# Side-chain replacements in a minibinder against a dynein light chain

The surface that the binder covers on this dynein light chain, from Sporadotrichida, spans several β-strands, their adjoining loops and one side of a helix. The binder, a 94-residue minibinder, pairs its first two strands with strands of the target and rests its third against the helix.

Target sequence: MEASDKKQFTSIKTQIEKIVDDKVDEIFKDYNYDGQNAQEKSNQVAEAIVKEAQQLASKNFKLQAIAMVLNKETSGFHLSASCYWDSTQDGNINKKFDKFETFYVIITLFGISRA

Starting binder sequence: RRPPRFVVIDFRFRPPPGAIVYASLVVTLDGDGNPVRVVIPLTANVRARIVIEFDPDDPDVVRIRIRIGNLVIDVVARIDDQGRVRVDVDVSNQ

Predicted complex (target, then binder):
Amino acid sequence: MEASDKKQFTSIKTQIEKIVDDKVDEIFKDYNYDGQNAQEKSNQVAEAIVKEAQQLASKNFKLQAIAMVLNKETSGFHLSASCYWDSTQDGNINKKFDKFETFYVIITLFGISRA
Amino acid sequence: RRPPRFVVIDFRFRPPPGAIVYASLVVTLDGDGNPVRVVIPLTANVRARIVIEFDPDDPDVVRIRIRIGNLVIDVVARIDDQGRVRVDVDVSNQ
Repeated sequence: MEASDKKQFTSIKTQIEKIVDDKVDEIFKDYNYDGQNAQEKSNQVAEAIVKEAQQLASKNFKLQAIAMVLNKETSGFHLSASCYWDSTQDGNINKKFDKFETFYVIITLFGISRA
Repeated sequence: RRPPRFVVIDFRFRPPPGAIVYASLVVTLDGDGNPVRVVIPLTANVRARIVIEFDPDDPDVVRIRIRIGNLVIDVVARIDDQGRVRVDVDVSNQ
């Protein structure tokens, strides 16, 4: 089967991971955690990721992204995902960005094949 | 008739006292891929579950159920005949 059909999320996963990395770096440059604007930052990064990743997903995948910005004083964080899907076509990206001094960024993204 | 595909996301955490944490969920629909954004405020030690359902027989529709404690939020997002995103929200308390 030709890769041009893009039926497998793995064929675009690395490119989407780069988009995620780039958008997090861009949006959180010089950001220090502020509870009054963390919501806007999480909205901004989730939308930016999906808007750009959408070009790669085209009509082959529905994308879902969850972004959270957590004060590093947050404890007991646990996130798990269960997927009832086609493992040969569908996929996910899960990243925790711990490089910032006062906050974490959590990005979870799923690509569900339209076919 | 194929069964729907699901993503089920469970999370919990303890924010500092007085903090509000927001989870921003962005979902694309078929067609032009216009995103639907749902913002979920998490204000306490809460167990939250998000279920996103994709119906292979109705590809223009995404169904999202969000459970936070006793609160249930049901969102149905669809693309109408004119390619516009329509969102229906139902909020209930268990």

All structures and binding effects here are computed, not measured. Each trial applies its replacements to the incumbent, the best design so far, and is compared with it.

## Trial 1: R5Y+P16N

The predicted effect of R5Y+P16N is strongly negative. In the incumbent, binder Arg5 lies against target Trp85, forms a salt bridge with Asp90 and hydrogen-bonds to the Ser113 backbone. Binder Pro16, in a loop, touches target Asn71 and Glu73. The variant cannot be placed reliably on the target. Tyrosine removes a charge and asparagine frees the loop's backbone, so either could be responsible.

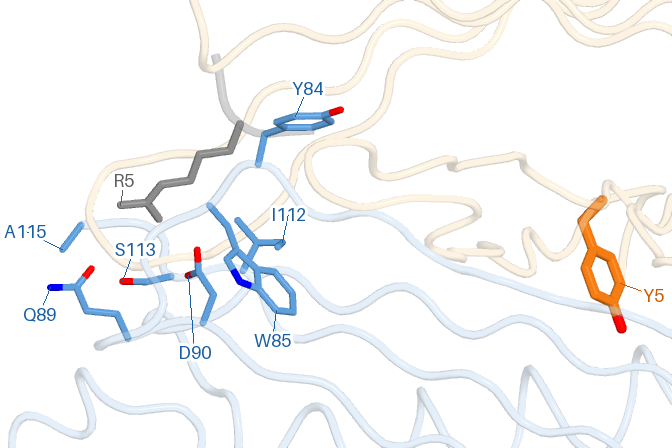
R5Y superposed on the incumbent's pose near target Trp85, Asp90 and Ser113, with the old side chain gray, the new one orange and target residues blue. In every panel, a dashed line is a polar contact in that particular model; only those that persist from model to model count as bonds in the text.

## Trial 2: V61L

V61L leaves predicted binding unchanged. Binder Val61, on the fifth strand, has no persistent contact with the target, and the longer leucine only grazes target Lys62. The starting design remains the incumbent.

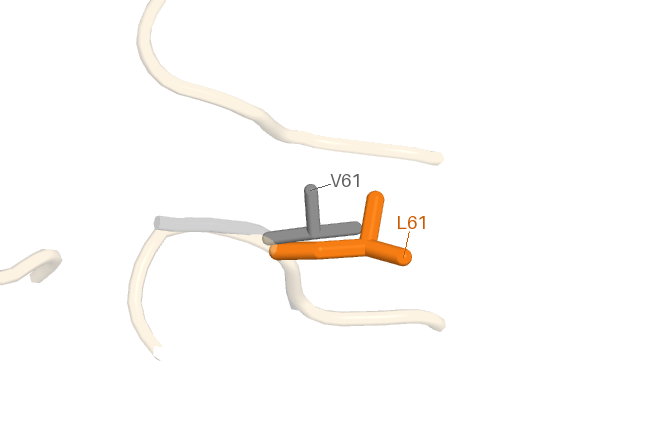
V61L, with no target residue near enough to draw.

## Trial 3: G33A+R37K

The calculation is essentially indifferent to G33A+R37K. Binder loop residue Gly33 brushes target Gln54, a contact alanine does not keep. On the third strand, Lys37 loses arginine's contact with target Asn43 but preserves the salt bridge to Glu47, suggesting that either cation can serve this acidic spot on the helix. Neither replacement is kept.

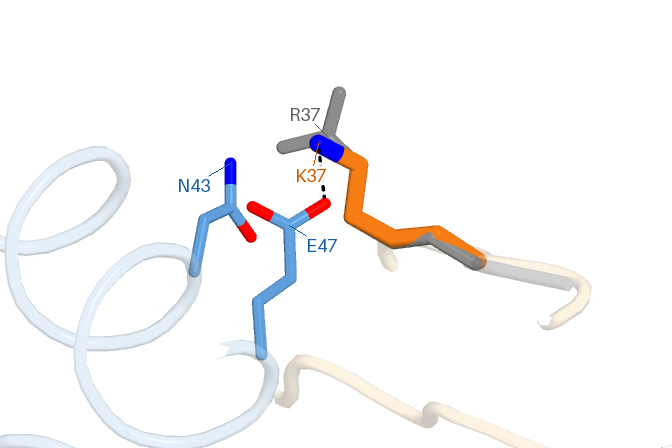
R37K beside target Asn43 and Glu47.

## Trial 4: I9F+R12K

I9F+R12K underperforms in silico. Binder Ile9, on the first strand, fits against target Ile66, Leu79 and Phe110. Phenylalanine keeps Ile66 and Phe110 but exchanges Leu79 for Ala81 and Thr108. Binder Lys12 loses the backbone hydrogen bond that Arg12 makes with target His78, and binder Arg5 slips off Trp85. The larger ring may disturb the strand pairing, though its effect cannot be separated from that of R12K.

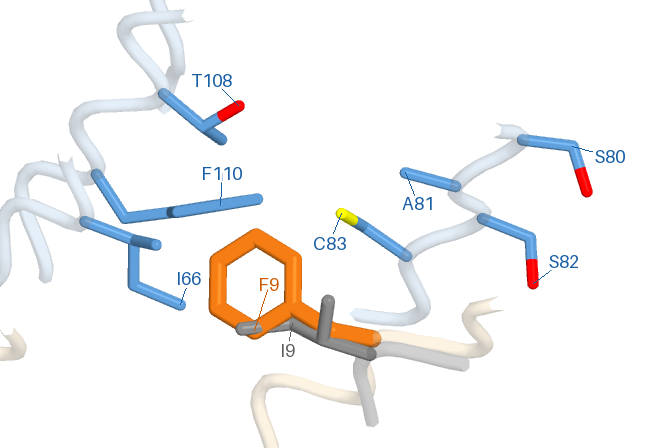
I9F among target Ile66, Ala81, Thr108 and Phe110.

## Trial 5: I9T+D30E

Predicted binding is sharply reduced by I9T+D30E, and no dependable pose emerges. Threonine puts a smaller, polar side chain where binder Ile9 meets a hydrophobic patch. Glutamate lengthens binder Asp30, which forms salt bridges from the second strand to target Lys62 and Arg114. Poorer packing and a displaced charge are both plausible causes.

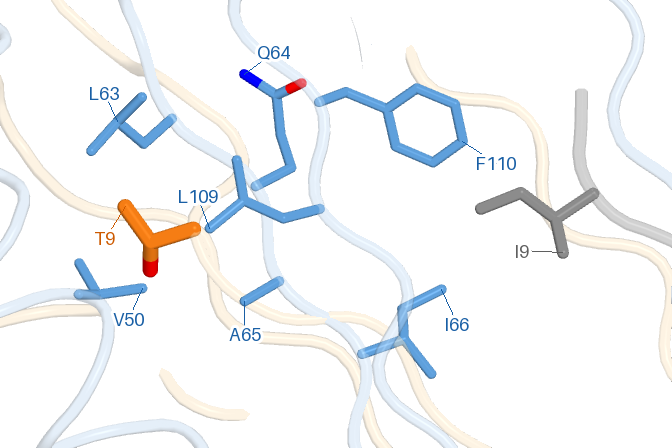
I9T superposed on the incumbent's pose, with target Ala65, Ile66 and Phe110 among the residues drawn.

## Trial 6: Y22F+V26T

With Y22F+V26T, both on the binder's second strand, the predicted effect is neutral. Phe22 rests on target Gln39 as tyrosine does, so the hydroxyl seems dispensable. Thr26, similar in shape to valine, loses contact with target Glu47 but retains Ala46, Val50 and the backbone hydrogen bond to Ala65. The incumbent stands.

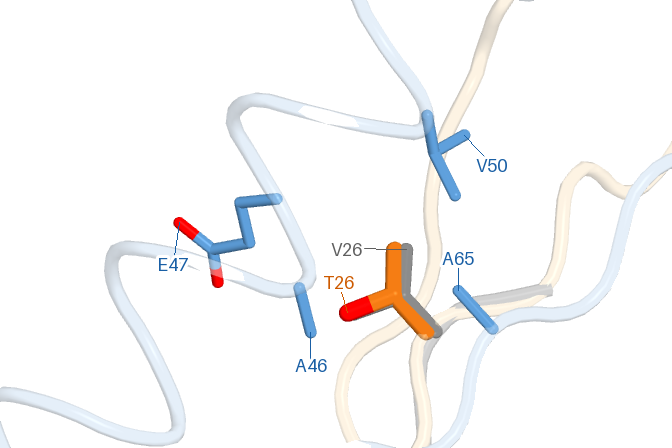
V26T with target Ala46, Glu47, Val50 and Ala65.

## Trial 7: P16A

P16A is heavily disfavored by the calculation. Binder Pro16 normally touches target Asn71 and Glu73, whereas the alanine variant has no reliable bound position. Proline restricts backbone rotation and may hold the loop between the first two strands in shape. This replacement alone is enough for a large loss, which could also account for the result with P16N in trial 1.

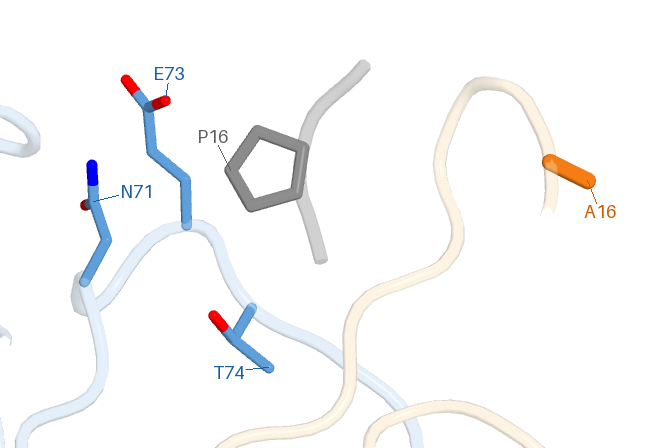
P16A superposed on the incumbent's pose near target Asn71, Glu73 and Thr74.

## Trial 8: I20T

Predicted binding holds steady with I20T. Both isoleucine and threonine at this binder loop position make only glancing contact with target Tyr33, so little appears to depend on hydrophobicity here. The replacement is not adopted.

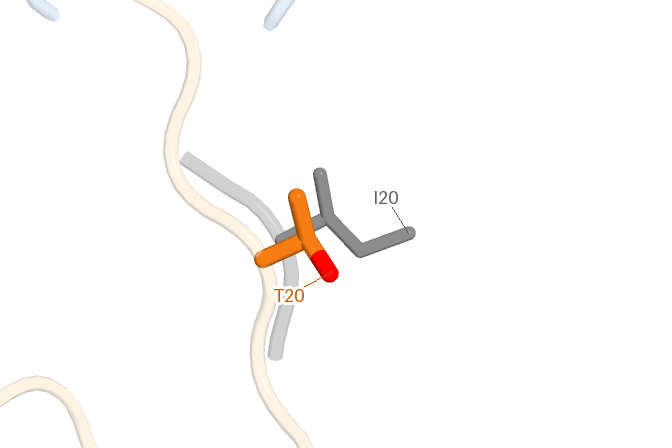
I20T, shown without target residues because none is close enough.

## Trial 9: R14K

R14K performs on a par with the incumbent in silico and is set aside. Binder loop residue 14 hydrogen-bonds to target Ser75 backbone to backbone, which lysine does as readily as arginine. A new hydrogen bond between binder Asp30 and target Arg114 brings no evident benefit.

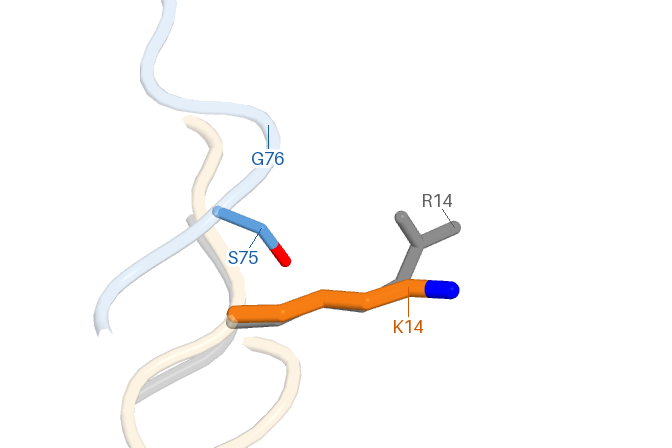
R14K next to target Ser75 and Gly76.

## Trial 10: F6L+V39P

F6L+V39P has no appreciable predicted effect. On the binder's first strand, Leu6 gives up phenylalanine's packing against target Tyr84 but keeps the backbone hydrogen bond. On the third, Pro39 has less contact with target Gln39 than valine does. Binder Arg5 gains contacts with target Gln89 and Asp90, which may compensate. Binder Pro16 leaves target Asn71, so that contact alone seems not to explain the proline's importance. The incumbent is retained.

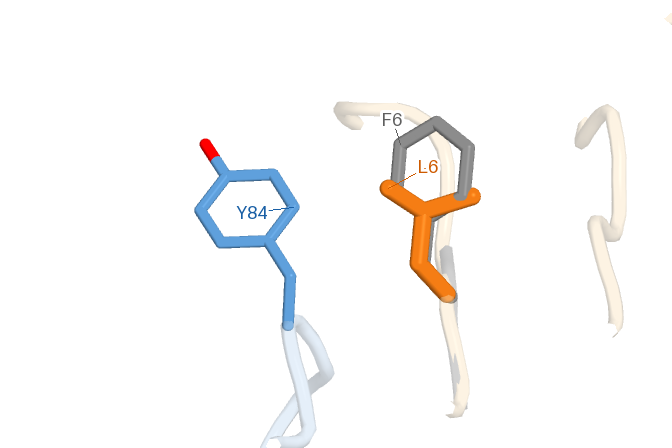
F6L alongside target Tyr84.

## Trial 11: R5M+D10S

R5M+D10S greatly underperforms in silico, yielding no trustworthy pose. Methionine has much of the reach of binder Arg5 but cannot form its salt bridge with target Asp90. Binder Asp10 pairs with target Ser80 through the backbone, which serine could also do in principle. The lost positive charge is a likely cause, but D10S may contribute.

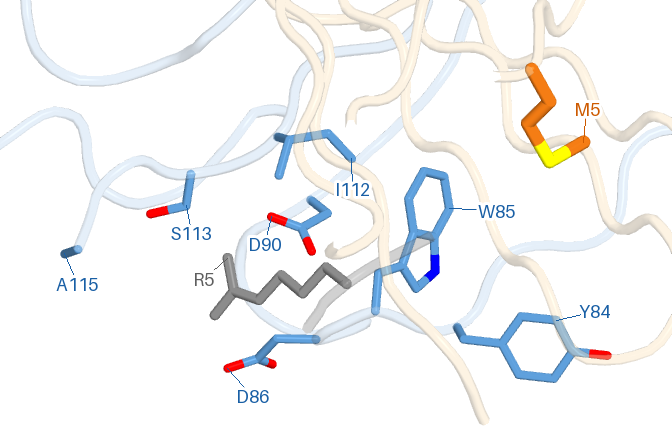
R5M superposed on the incumbent's pose near target Trp85, Asp90 and Ser113.

## Trial 12: R5E

For R5E, the predicted effect is large and negative. The binder no longer settles into a credible pose. Where Arg5 pairs with target Asp90, glutamate would bring two negative charges together. Together with the tyrosine and methionine variants, this single replacement suggests that the site needs a cation.

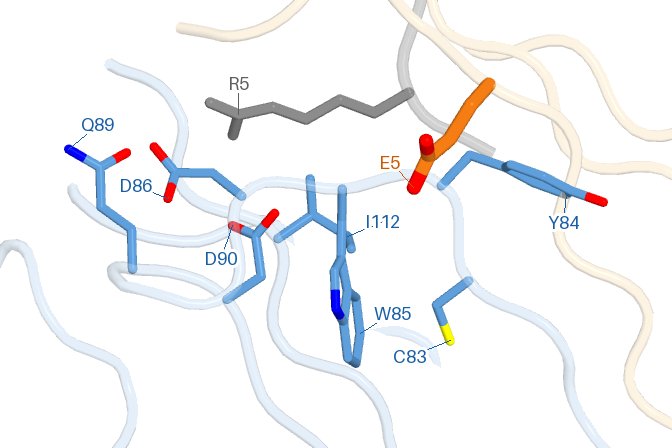
R5E superposed on the incumbent's pose near target Trp85, Asp86 and Asp90.

## Trial 13: D60E

The calculation neither favors nor disfavors D60E. Binder residue 60 lies in a loop and makes no lasting target contact as aspartate or glutamate, so the extra length seems to have nothing to engage. Asp60 stays.

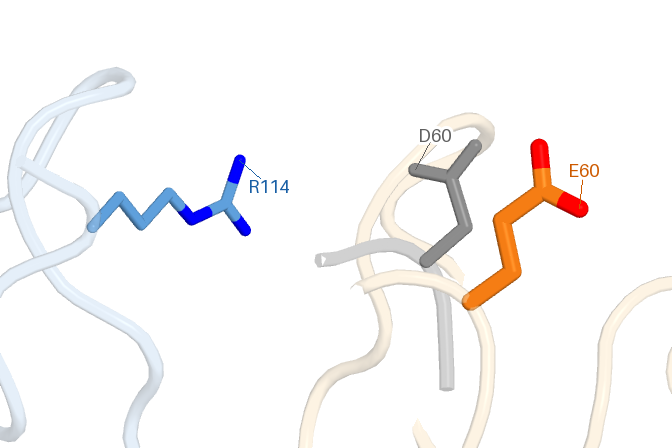
D60E with target Arg114.

## Trial 14: R2E+D10A

Under R2E+D10A, predicted binding is severely reduced, and the binder's placement becomes uncertain. Binder Arg2, near the N-terminus, only skims target Ala115, while Asp10 bonds to the Ser80 backbone. These contacts do not explain so large a loss. The charge reversal may matter, or alanine may support the first strand poorly. This is also the second heavily disfavored pair to remove the acid at position 10.

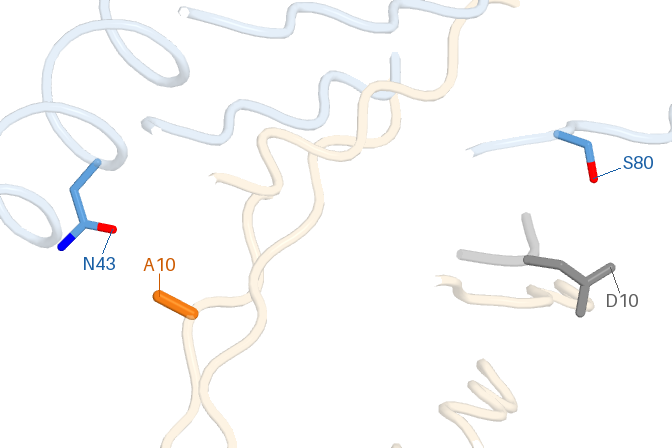
D10A superposed on the incumbent's pose with target Asn43 and Ser80.

## Trial 15: F11N

F11N is disfavored by the calculation. Binder Phe11, on the first strand, covers target Met68 and Leu79, whereas asparagine reaches only Phe77. Nearby, binder Phe13 loses target Met68, and binder Arg14 loses its backbone bond to Ser75. A small polar amide is probably a poor substitute for an aromatic ring on this hydrophobic surface, despite a few contacts gained elsewhere.

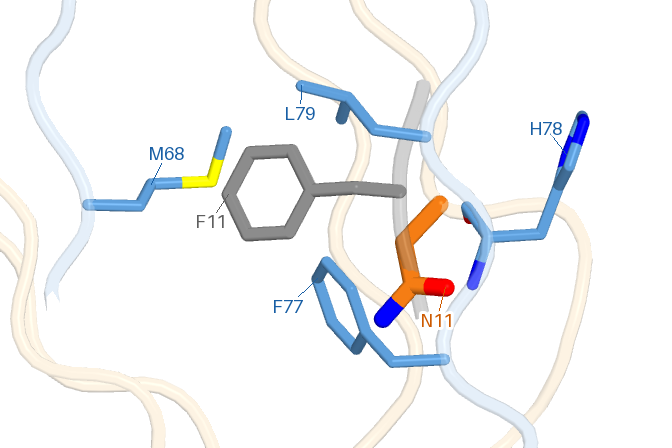
F11N facing target Met68, Phe77, His78 and Leu79.

## Trial 16: Y22H+G31A

Y22H+G31A outperforms the incumbent in silico. Binder His22 packs against target Gln39 just as tyrosine does, and Ala31, on the same strand, loses glycine's faint contacts with target Lys59 and Arg114. The contacts offer no clear explanation. Histidine may suit the polar surroundings, or alanine may stiffen the strand, but neither is tested alone. Both replacements are carried forward in the new incumbent.

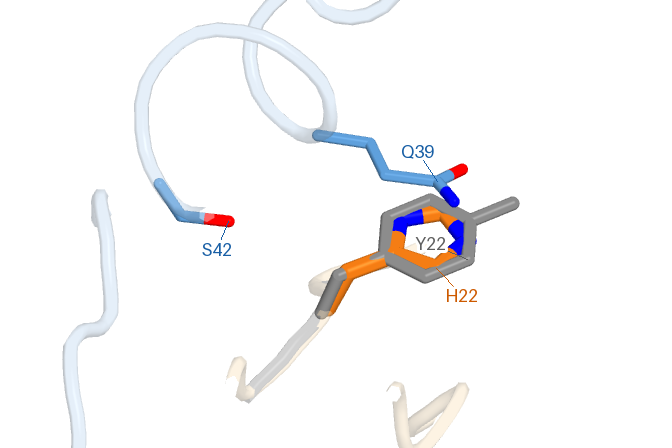
Y22H beside target Gln39 and Ser42.

## Trial 17: V7I+D10E

Predicted binding is improved by V7I+D10E, both on the binder's first strand. In the incumbent, Val7 contacts target Cys83, Trp85 and Phe110; isoleucine keeps Cys83 and Phe110. Glu10 preserves both the negative charge and the backbone bond to target Ser80. Binder Arg5 also gains contact with target Ile112, and His22 gains a hydrogen bond to Ser42. Isoleucine may fill the hydrophobic site better, and glutamate generally suits strands better than aspartate, so the credit cannot be assigned. The variant becomes the incumbent.

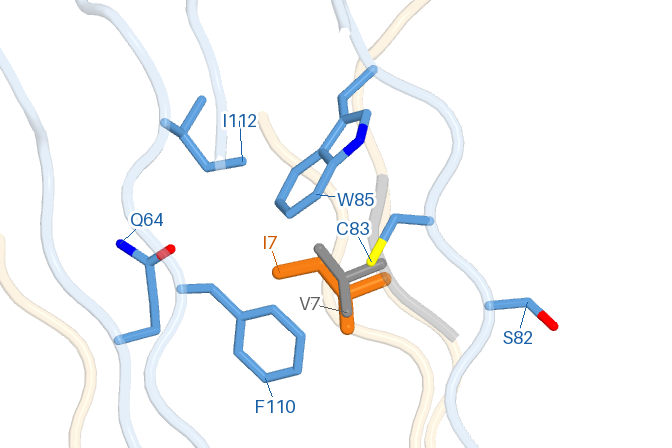
V7I with target Cys83, Trp85, Phe110 and Ile112.

## Trial 18: E10Q+P35Q

The calculation strongly disfavors E10Q+P35Q. Binder Gln10 keeps the backbone bond to target Ser80 but lacks the charge. On the third strand, Pro35 rests on target Gln54, whereas glutamine only brushes Glu47, Val50 and Lys51. Some hydrophobic contacts appear, while binder Phe11 loses target Ile66 and His22 loses its bond to Ser42. Removal of the acid at position 10 again accompanies a large loss, but losing the rigid proline could equally be responsible.

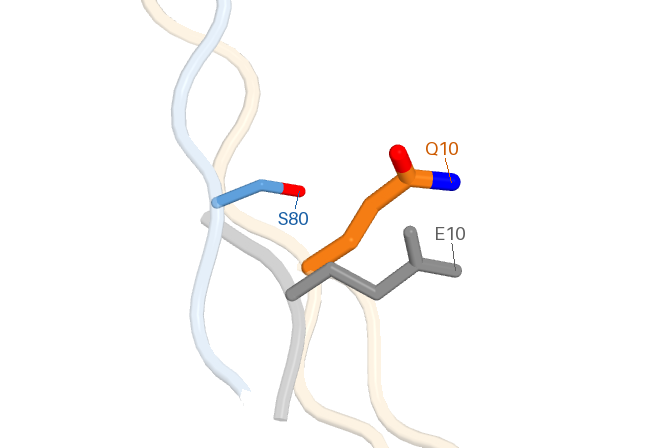
E10Q opposite target Ser80.

## Trial 19: R5K

The predicted effect of R5K is positive. Binder Lys5 keeps the packing against target Trp85 and the salt bridge with Asp90, while giving up arginine's contacts with Ile112 and the Ser113 backbone. Binder Val8 gains contact with target Tyr84. Of the side chains tried at position 5, only the cations support a reliable pose, and the slimmer lysine may let the strand sit more comfortably. R5K joins the incumbent.

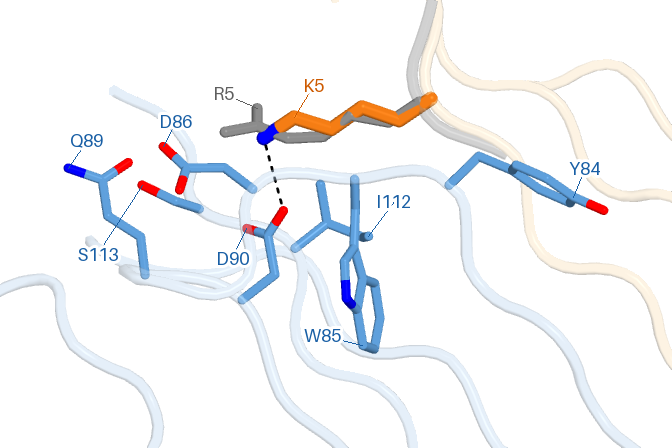
R5K near target Tyr84, Trp85, Asp90, Ile112 and Ser113.

## The resulting design

The best design overall is R5K+V7I+D10E+Y22H+G31A. It outperforms the starting design by a wide margin in silico, and its interface is modelled with confidence.

Final binder sequence: RRPPKFIVIEFRFRPPPGAIVHASLVVTLDADGNPVRVVIPLTANVRARIVIEFDPDDPDVVRIRIRIGNLVIDVVARIDDQGRVRVDVDVSNQ

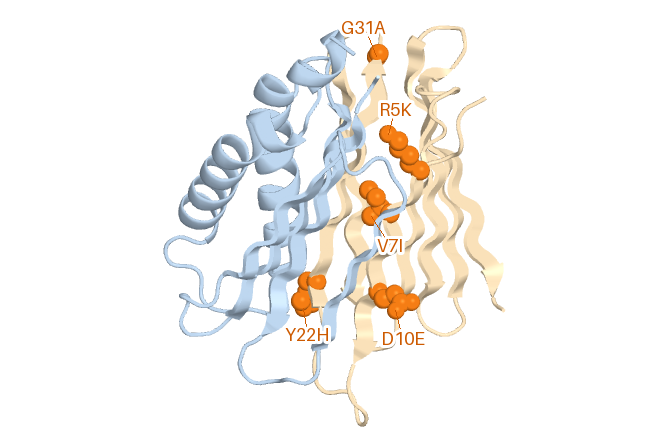
The final complex, with the target pale blue, the binder pale orange and the side chains that differ from the start as orange spheres.

## What the target wants from a binder

The predictions favor a binder that pairs backbones along both sides of a hydrophobic surface. Binder residues 6, 8, 10 and 12 pair with target Tyr84, Ser82, Ser80 and His78, and residues 22, 24, 26 and 28 with Val69, Ala67, Ala65 and Leu63. Between them, the favored side chains are nonpolar: isoleucine at 7 and 9 against target Phe110, and phenylalanine at 11 against Ile66, Met68, Phe77 and Leu79.

At the margins, the calculation favors a cation at binder position 5, preferably lysine, for target Asp90 and Trp85, and proline in the loop at 16. The best design also has Asp30 facing target Arg114 and Arg37 facing Glu47, where lysine appears to serve as well. Glu10, His22 and Ala31 are favored, although, like Ile7, each is supported only as part of a pair. Conservative replacements at 14, 20, 60 and 61 make little predicted difference.

The clearest things to avoid, according to the predictions, are an acid at 5, alanine at 16 and a small polar residue at 11. Paired replacements also caution against an uncharged residue at 5 or 10, a bulkier or polar residue at 9, and loss of Pro35.